Substitutions in a minibinder against an Actinomycetota metallopeptidase family protein

The target is a metallopeptidase family protein from Actinomycetota.

Target sequence, which may be a single domain: MTHLSREQFEDAVGEALDGVPQRFLDRLDNVVFQVEDEPSPEQLAQACVAHGEGELLGLYVGIALPDRGEGYGWGALPDQIFLFSGPIQRLSHSREQVIEQIRVTLLHEIGHYFGLDDARLHELGWG

Starting minibinder sequence: MREKLPIRLRLTFYDPDGDPYSSWFRLDLPKDATEEEKEEALRKVIKFIEVAFNEFIKQVKKKQ

Predicted structure:
């Protein structure tokens, strides 16, 4: 497991975001990315636990793009993508592995924003 | 299809120890946005700031 300071982890997030293909980032509308130490019980419950026993590395909360209706833009809260620094660092053995794990996690959660299911995400190599 | 201006924002708060708490925001705005579309974009930015601030306060309180 790897121990990065909060500042070092946020720097790693920036590097991972730079590594996400621009065509996906440029299509995100009204989306906020945030870092938390550990998922809350509510966030763990929100993750559709498909009998997984791992740690939760990220979480998308919002209205996926294909499901957005006519009224979406009128006062809608931003969609949120959470990254959980504790779980990510526990799976990683170097700063470089932290950056790669963040990138994979981001692609996975961005995939949910676009309405892709888990099977399709595995097909694309997005974890 | 209208040409878009992808807007990227990063807002960083620092706690008393100097630790950063950033939120990153992505927003699309048509390059030929109407005044109504610009006002809507502004409201989304203001809402983002609110969300980012509330998240920062939550994380700082959690450390106490």
């Amino acid at each position: 497991m790897t121990h990065l300071s909060r500042e070092q982890f946020e720097d790693a997030v920036g590097e991972a975001l730079d590594g996400v293909p621009q065509r996906f980032l440029d299509r995100l509308d009204n989306v906020v990315f945030q870092v938390e130490d550990e998922p809350s019980p509510e966030q763990l419950a929100q993750a559709c636990v498909a009998h997984g026993e791992g740690e939760l590395l990220g979480l998308y909360v919002g209205i996926a793009l294909p499901d957005r209706g006519e009224g979406y833009g009128w006062g809608a809260l931003p969609d949120q993508i959470f990254l959980f620094s504790g779980p990510i660092q526990r799976l990683s053995h170097s700063r470089e592995q932290v950056i790669e794990q963040i990138r994979v996690t981001l692609l996975h959660e961005i995939g949910h924003y676009f309405g892709l299911d888990d099977a399709r995400l595995h097909e694309l190599g997005w974890g | 299809m209208r040409e878009k201006l992808p807007i990227r924002l990063r807002l960083t708060f620092y706690d008393p120890d100097g630790d950063p708490y950033s939120s990153w925001f992505r927003l699309d705005l048509p390059k030929d946005a109407t005044e109504e579309e610009k006002e809507e974009a502004l409201r989304k930015v203001i809402k983002f700031i609110e969300v980012a601030f509330n998240e920062f306060i939550k994380q700082v309180k959690k450390k106490q």

Every structure and every statement about binding below comes from computation rather than experiment.

1. The first candidate makes the substitution W24Y in the second strand of its parent, the starting design, and the result is a large predicted loss. The binder's W24 lies against target E10, V13, L17 and F33 and pairs its backbone with that of F33. With tyrosine, the model cannot place the binder reliably. The smaller ring and its polar hydroxyl may suit this mostly hydrophobic patch poorly.

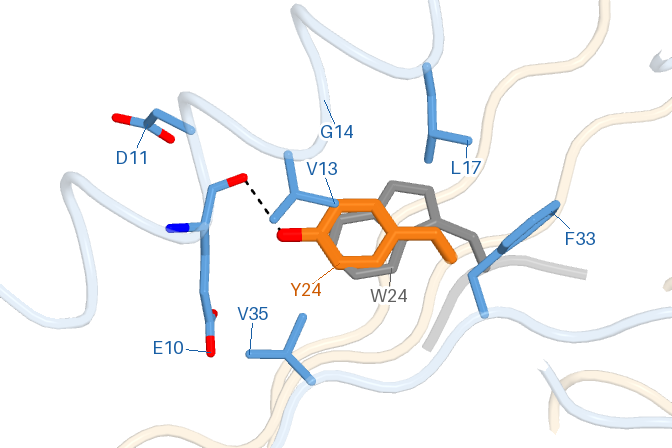
W24Y is shown with the old side chain in gray, the new one in orange, and target residues including E10, V13, L17 and F33 in blue. Here and below, any dashes link polar atoms that lie close in one sampled model; only those that persist from model to model count as bonds in the text.

2. With S22F, on the same strand, the binder is far less likely to bind, by the model. Serine hydrogen-bonds to target E10 through both backbone and side chain, whereas phenylalanine only rests against it. The salt bridge from binder R10 to that glutamate also disappears, which suggests that a bulky nonpolar ring displaces the carboxylate's polar partners.

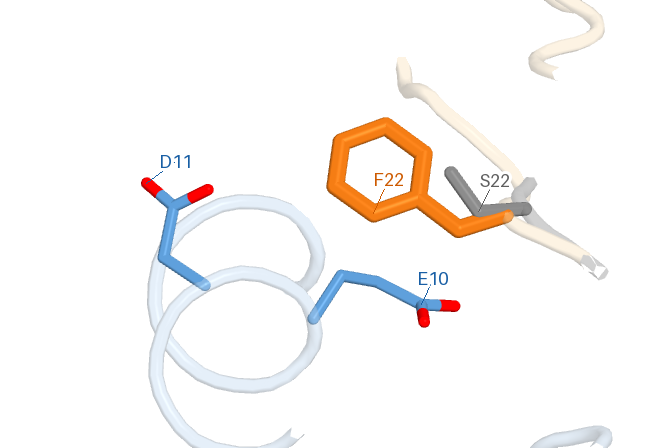
S22F is shown beside target E10 and D11.

3. Q59K, late in the binder's helix, sharply diminishes predicted binding. Glutamine hydrogen-bonds to target R6 and the backbone of target V35. Lysine exchanges these for a hydrogen bond to target Q34 and a salt bridge with target E36. The new bonds apparently cannot replace those of an amide, which can accept as well as donate.

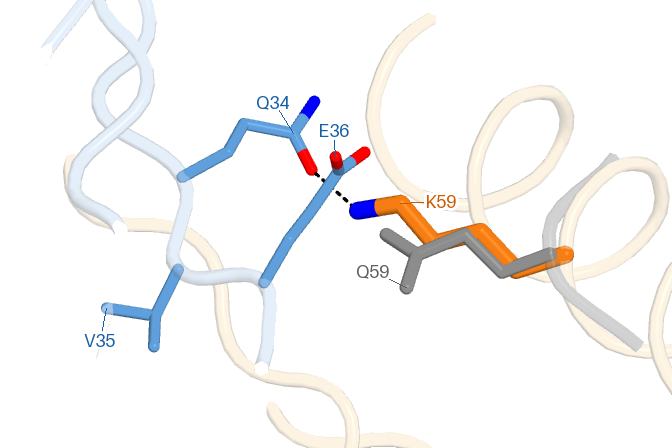
Q59K is shown with target Q34, V35 and E36, the old binder superimposed on the new pose.

4. The strand substitution W24M gives a predicted loss. Methionine preserves the backbone pairing with target F33, but of the target side chains that tryptophan covers, it holds only V13. A slender hydrophobic chain probably fills too little of the surface occupied by the broad indole ring.

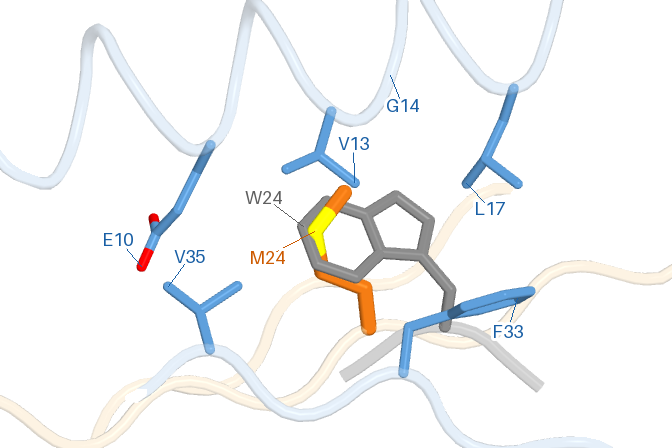
W24M is shown among target residues including V13, L17 and F33.

5. K47Y, in the helix, leaves predicted binding about the same, and the parent is retained. Both side chains lie against target L77 and P78. The tyrosine ring seems to do much the same work on this nonpolar stretch of loop as the hydrocarbon portion of lysine.

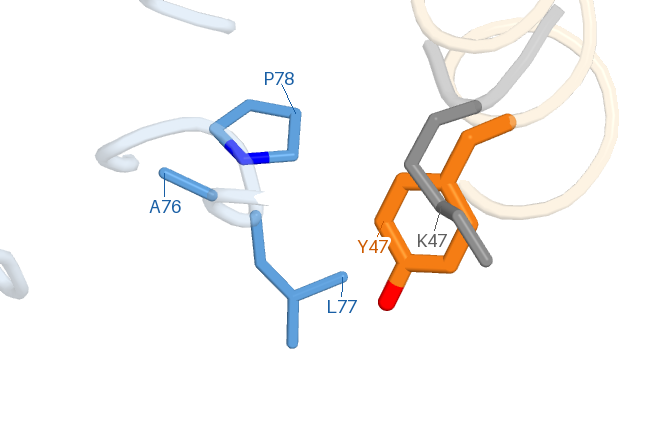
K47Y is shown next to target A76, L77 and P78.

6. The candidate carrying K62Y, near the end of the helix, is about as likely to bind as the parent, by the model. Lysine only grazes target E38, and tyrosine finds no lasting partner. The position appears peripheral to the interface, and the substitution is not kept.

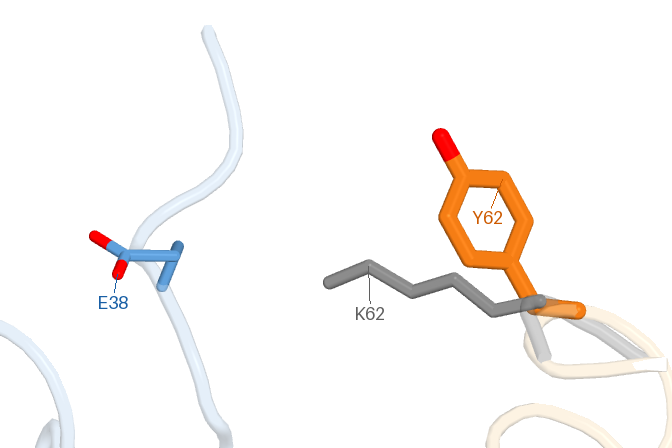
K62Y is shown with target E38.

7. R43S, earlier in the helix, produces a predicted gain. Arginine has no stable contact with the target, while serine hydrogen-bonds to the backbone of target G75. Glycine leaves its backbone accessible, and a short hydroxyl side chain is plausibly well placed to reach it. Elsewhere, binder R26 gains a hydrogen bond to the backbone of target L25, although binder K44 loses its salt bridge with target D29. This candidate becomes the parent.

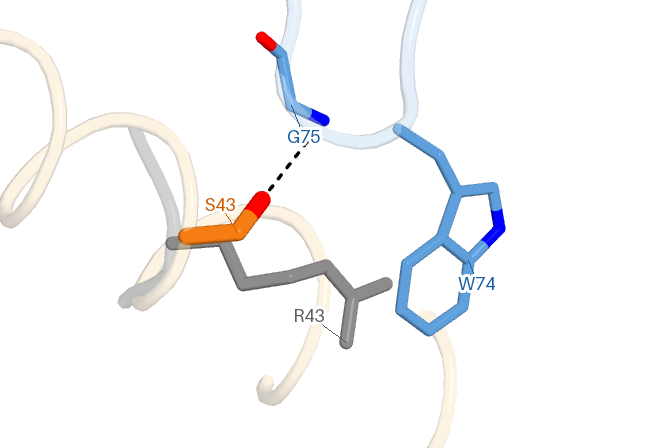
R43S is shown beside target W74 and G75.

8. F25I, in the second strand, diminishes predicted binding. In the new parent, phenylalanine spans target N30, V31, V32 and P78, but isoleucine reaches only V32. Hydrophobicity alone thus seems insufficient, and the reach of the aromatic ring probably matters as well.

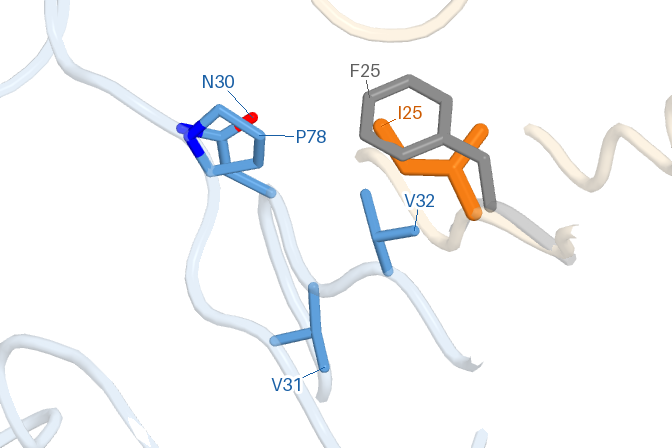
F25I is shown with target N30, V31, V32 and P78.

9. A large predicted loss follows Q59D in the helix. The hydrogen bonds from glutamine to target R6 and V35 vanish, and aspartate sits close to the negative charge of target E36. Shorter reach, the lack of a side-chain donor and charge repulsion may all contribute.

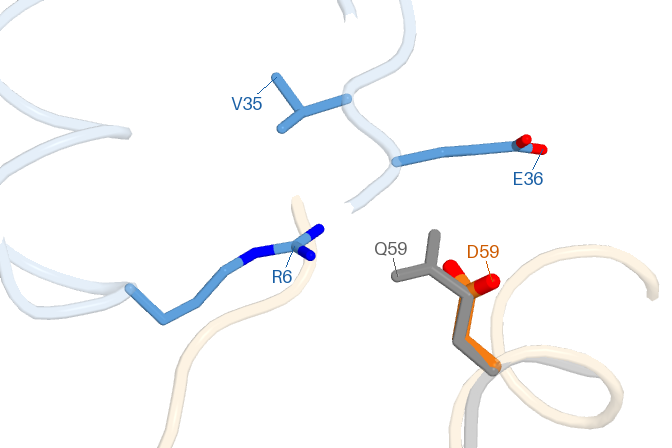
Q59D is shown with target R6, V35 and E36.

10. F25D makes the candidate much less likely to bind, by the model. The ring's contacts with target N30, V31, V32 and P78 are gone, and the binder shifts to a pose in which aspartate merely brushes target L17. The cost of burying a charge against a largely nonpolar surface is a likely cause.

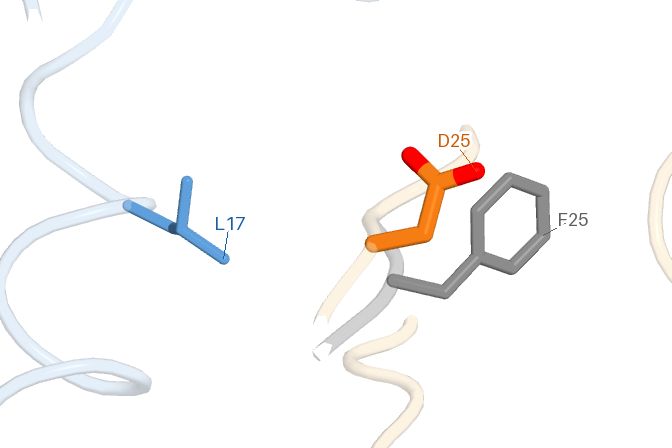
F25D is shown with target L17, the old binder superimposed on the new pose.

11. K58R, in the helix, results in a predicted loss. Either residue forms a salt bridge with target E36, so the local contacts do not explain the difference. Farther away, binder R26 loses its contacts with target L25 and F33, though any link to the outcome is uncertain.

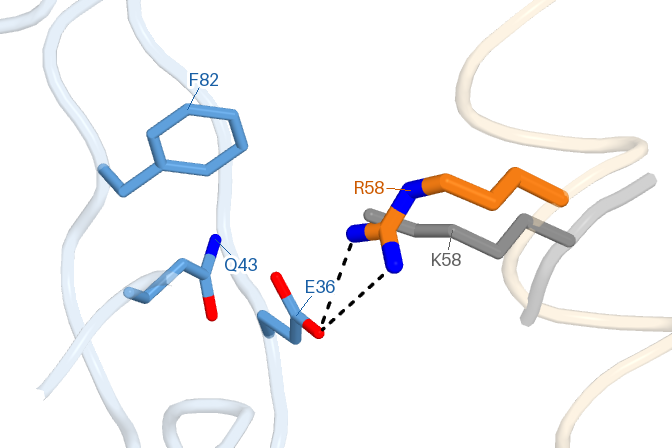
K58R is shown with target E36, Q43 and F82.

12. Y21F removes a hydroxyl from the second strand and diminishes predicted binding. Both rings rest against target R6. Elsewhere, binder R26 loses its hydrogen bond to target L25 while binder K44 regains its salt bridge with target D29. These mixed changes offer no clear reason for the preference for tyrosine.

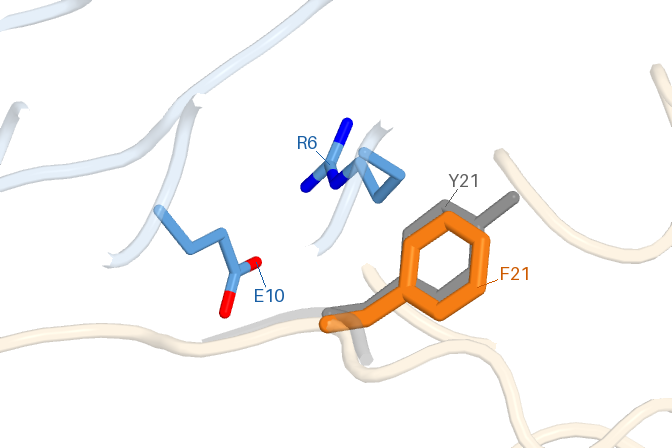
Y21F is shown beside target R6 and E10.

13. Predicted binding is essentially unchanged by S22N, which is not carried forward. Asparagine reproduces the backbone and side-chain hydrogen bonds that serine makes to target E10. Taken with S22F, this suggests that the position needs a compact hydrogen-bond donor and can accept either serine or asparagine.

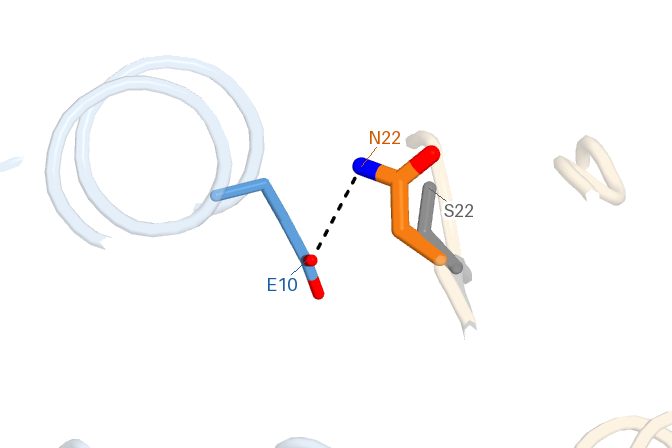
S22N is shown with target E10.

14. P20R, early in the second strand, brings a large predicted loss. Proline fits against R6, E7 and E10 on a target helix. Arginine keeps the backbone hydrogen bond to target R6 and adds salt bridges with both glutamates, but no longer lies against R6. Proline's compact shape and its restraint on the backbone may be worth more than charge pairs that must compete with water.

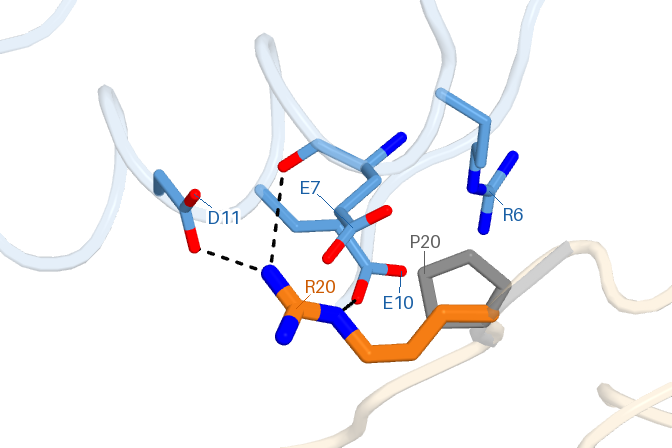
P20R is shown with target R6, E7, E10 and D11.

15. At the neighbouring position, D19A makes little difference to predicted binding, and the parent stays. Aspartate and alanine both touch target R6. Since the aspartate forms no salt bridge there, its charge appears dispensable.

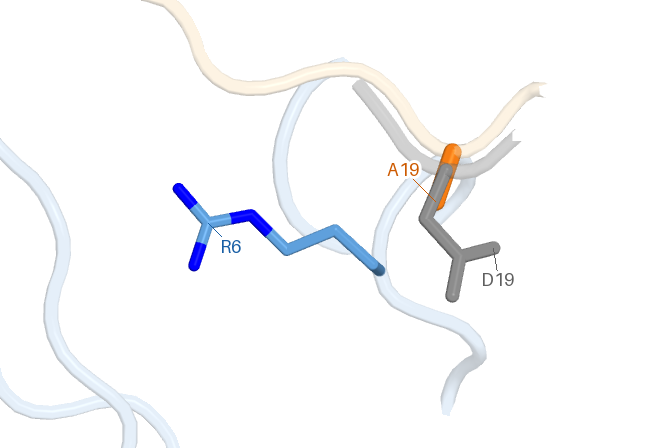
D19A is shown next to target R6.

16. The helix substitution K47N boosts predicted binding. In this parent, lysine lies against target G75 and L77. Asparagine maintains the L77 contact and hydrogen-bonds to the backbone of target G75 and A76. Tyrosine, which offered only packing, made no appreciable difference in the earlier parent, so the benefit probably comes from the amide engaging the loop's backbone. This candidate, carrying R43S and K47N, becomes the parent.

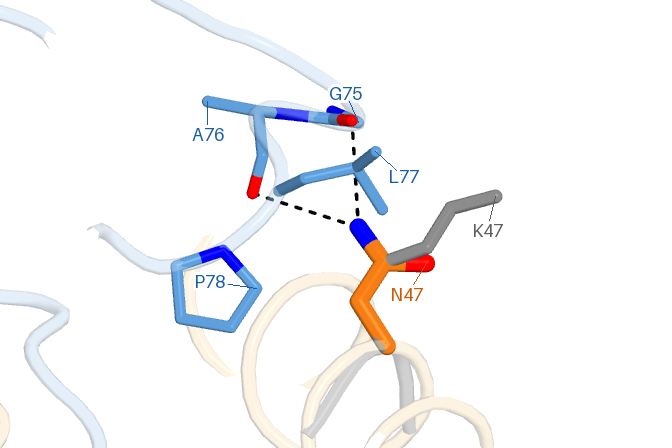
K47N is shown with target G75, A76, L77 and P78.

17. By the model, the Q59W candidate is far less likely to bind. Tryptophan leans on target R6 but makes neither glutamine's hydrogen bond to that residue nor its bond to the backbone of target V35. Basic, acidic and aromatic replacements all lose these bonds and all fare much worse, which points to a specific need for the glutamine amide.

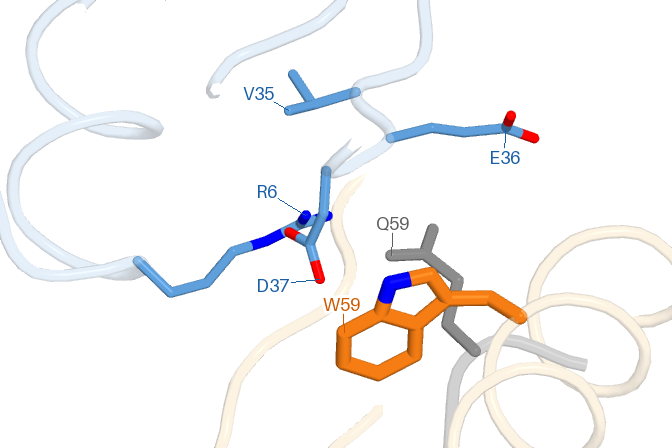
Q59W is shown with target R6, V35, E36 and D37.

18. F48W, in the middle of the helix, greatly diminishes predicted binding. Both rings contact target V32, so that contact does not account for the result. However, binder F25 loses touch with target P78, and binder W24 with target E10. The larger ring may crowd the binder's strand and disturb its fit.

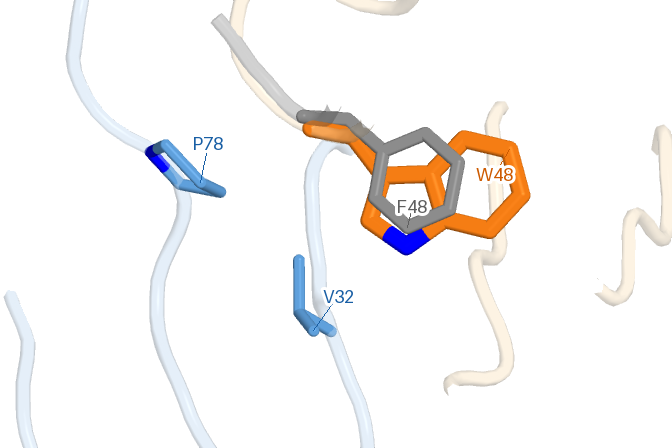
F48W is shown beside target V32 and P78.

19. With L27S in the second strand, the candidate is more likely to bind, by the model. Leucine simply rests against target N30, whereas serine hydrogen-bonds to that residue's backbone and to target D29. Salt bridges also return between binder R8 and target D26 and between binder K44 and target D29, although binder F25 loses contact with target V32 and P78. A small hydroxyl seems to match this polar edge better than a branched hydrocarbon, and the substitution is kept.

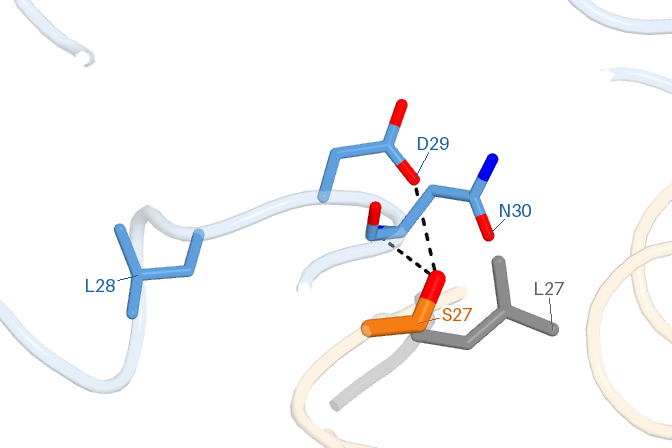
L27S is shown with target L28, D29 and N30.

The best design overall combines L27S, R43S and K47N. It has a confidently predicted interface and, by the model, is far more likely to bind than the starting design.

Final sequence: MREKLPIRLRLTFYDPDGDPYSSWFRSDLPKDATEEEKEEALSKVINFIEVAFNEFIKQVKKKQ

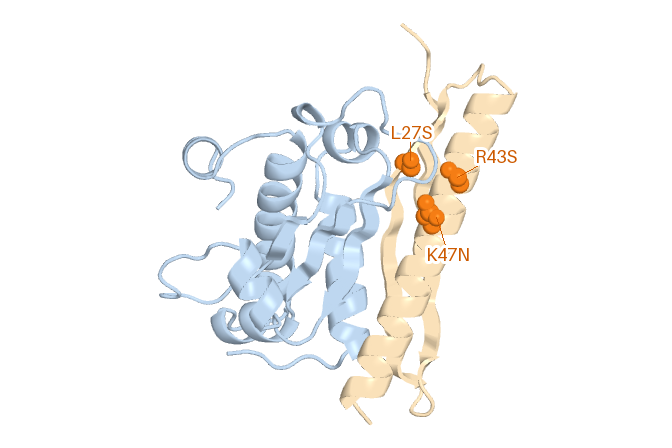
The whole final complex is shown with the target in pale blue, the binder in pale orange, and the side chains that differ from the start as orange spheres.

The predictions favor a binder whose second strand pairs its backbone with target N30, V31 and F33 through binder positions 24 and 26. Along that strand, they favor tryptophan at 24 to cover the hydrophobic patch around target V13, L17 and F33, and phenylalanine at 25 to lie across the target's strand. Facing target R6 and E10, the preferred binder residues are proline at 20, tyrosine at 21 and a small hydrogen-bond donor at 22.

On the binder's helix, the model prefers phenylalanine at 48 against target V32, lysine at 58 opposite target E36, and glutamine at 59 to link target R6 with the backbone of target V35. Where the target offers accessible backbone in or beside its loops, short polar side chains are favored: serine at binder position 27 for target D29 and N30, serine at 43 for target G75, and asparagine at 47 for target G75 and A76. Binder positions 19 and 62 tolerate the substitutions tried.

The predictions argue against shrinking the binder's aromatic residues at 24 and 25, adding a bulky ring at 22, enlarging the ring at 48, or placing a charge at 20, 25 or 59. Even conservative changes at 21 and 58 carry a predicted cost, and a new salt bridge is no assurance of a predicted gain when it displaces close packing or well-placed hydrogen bonds.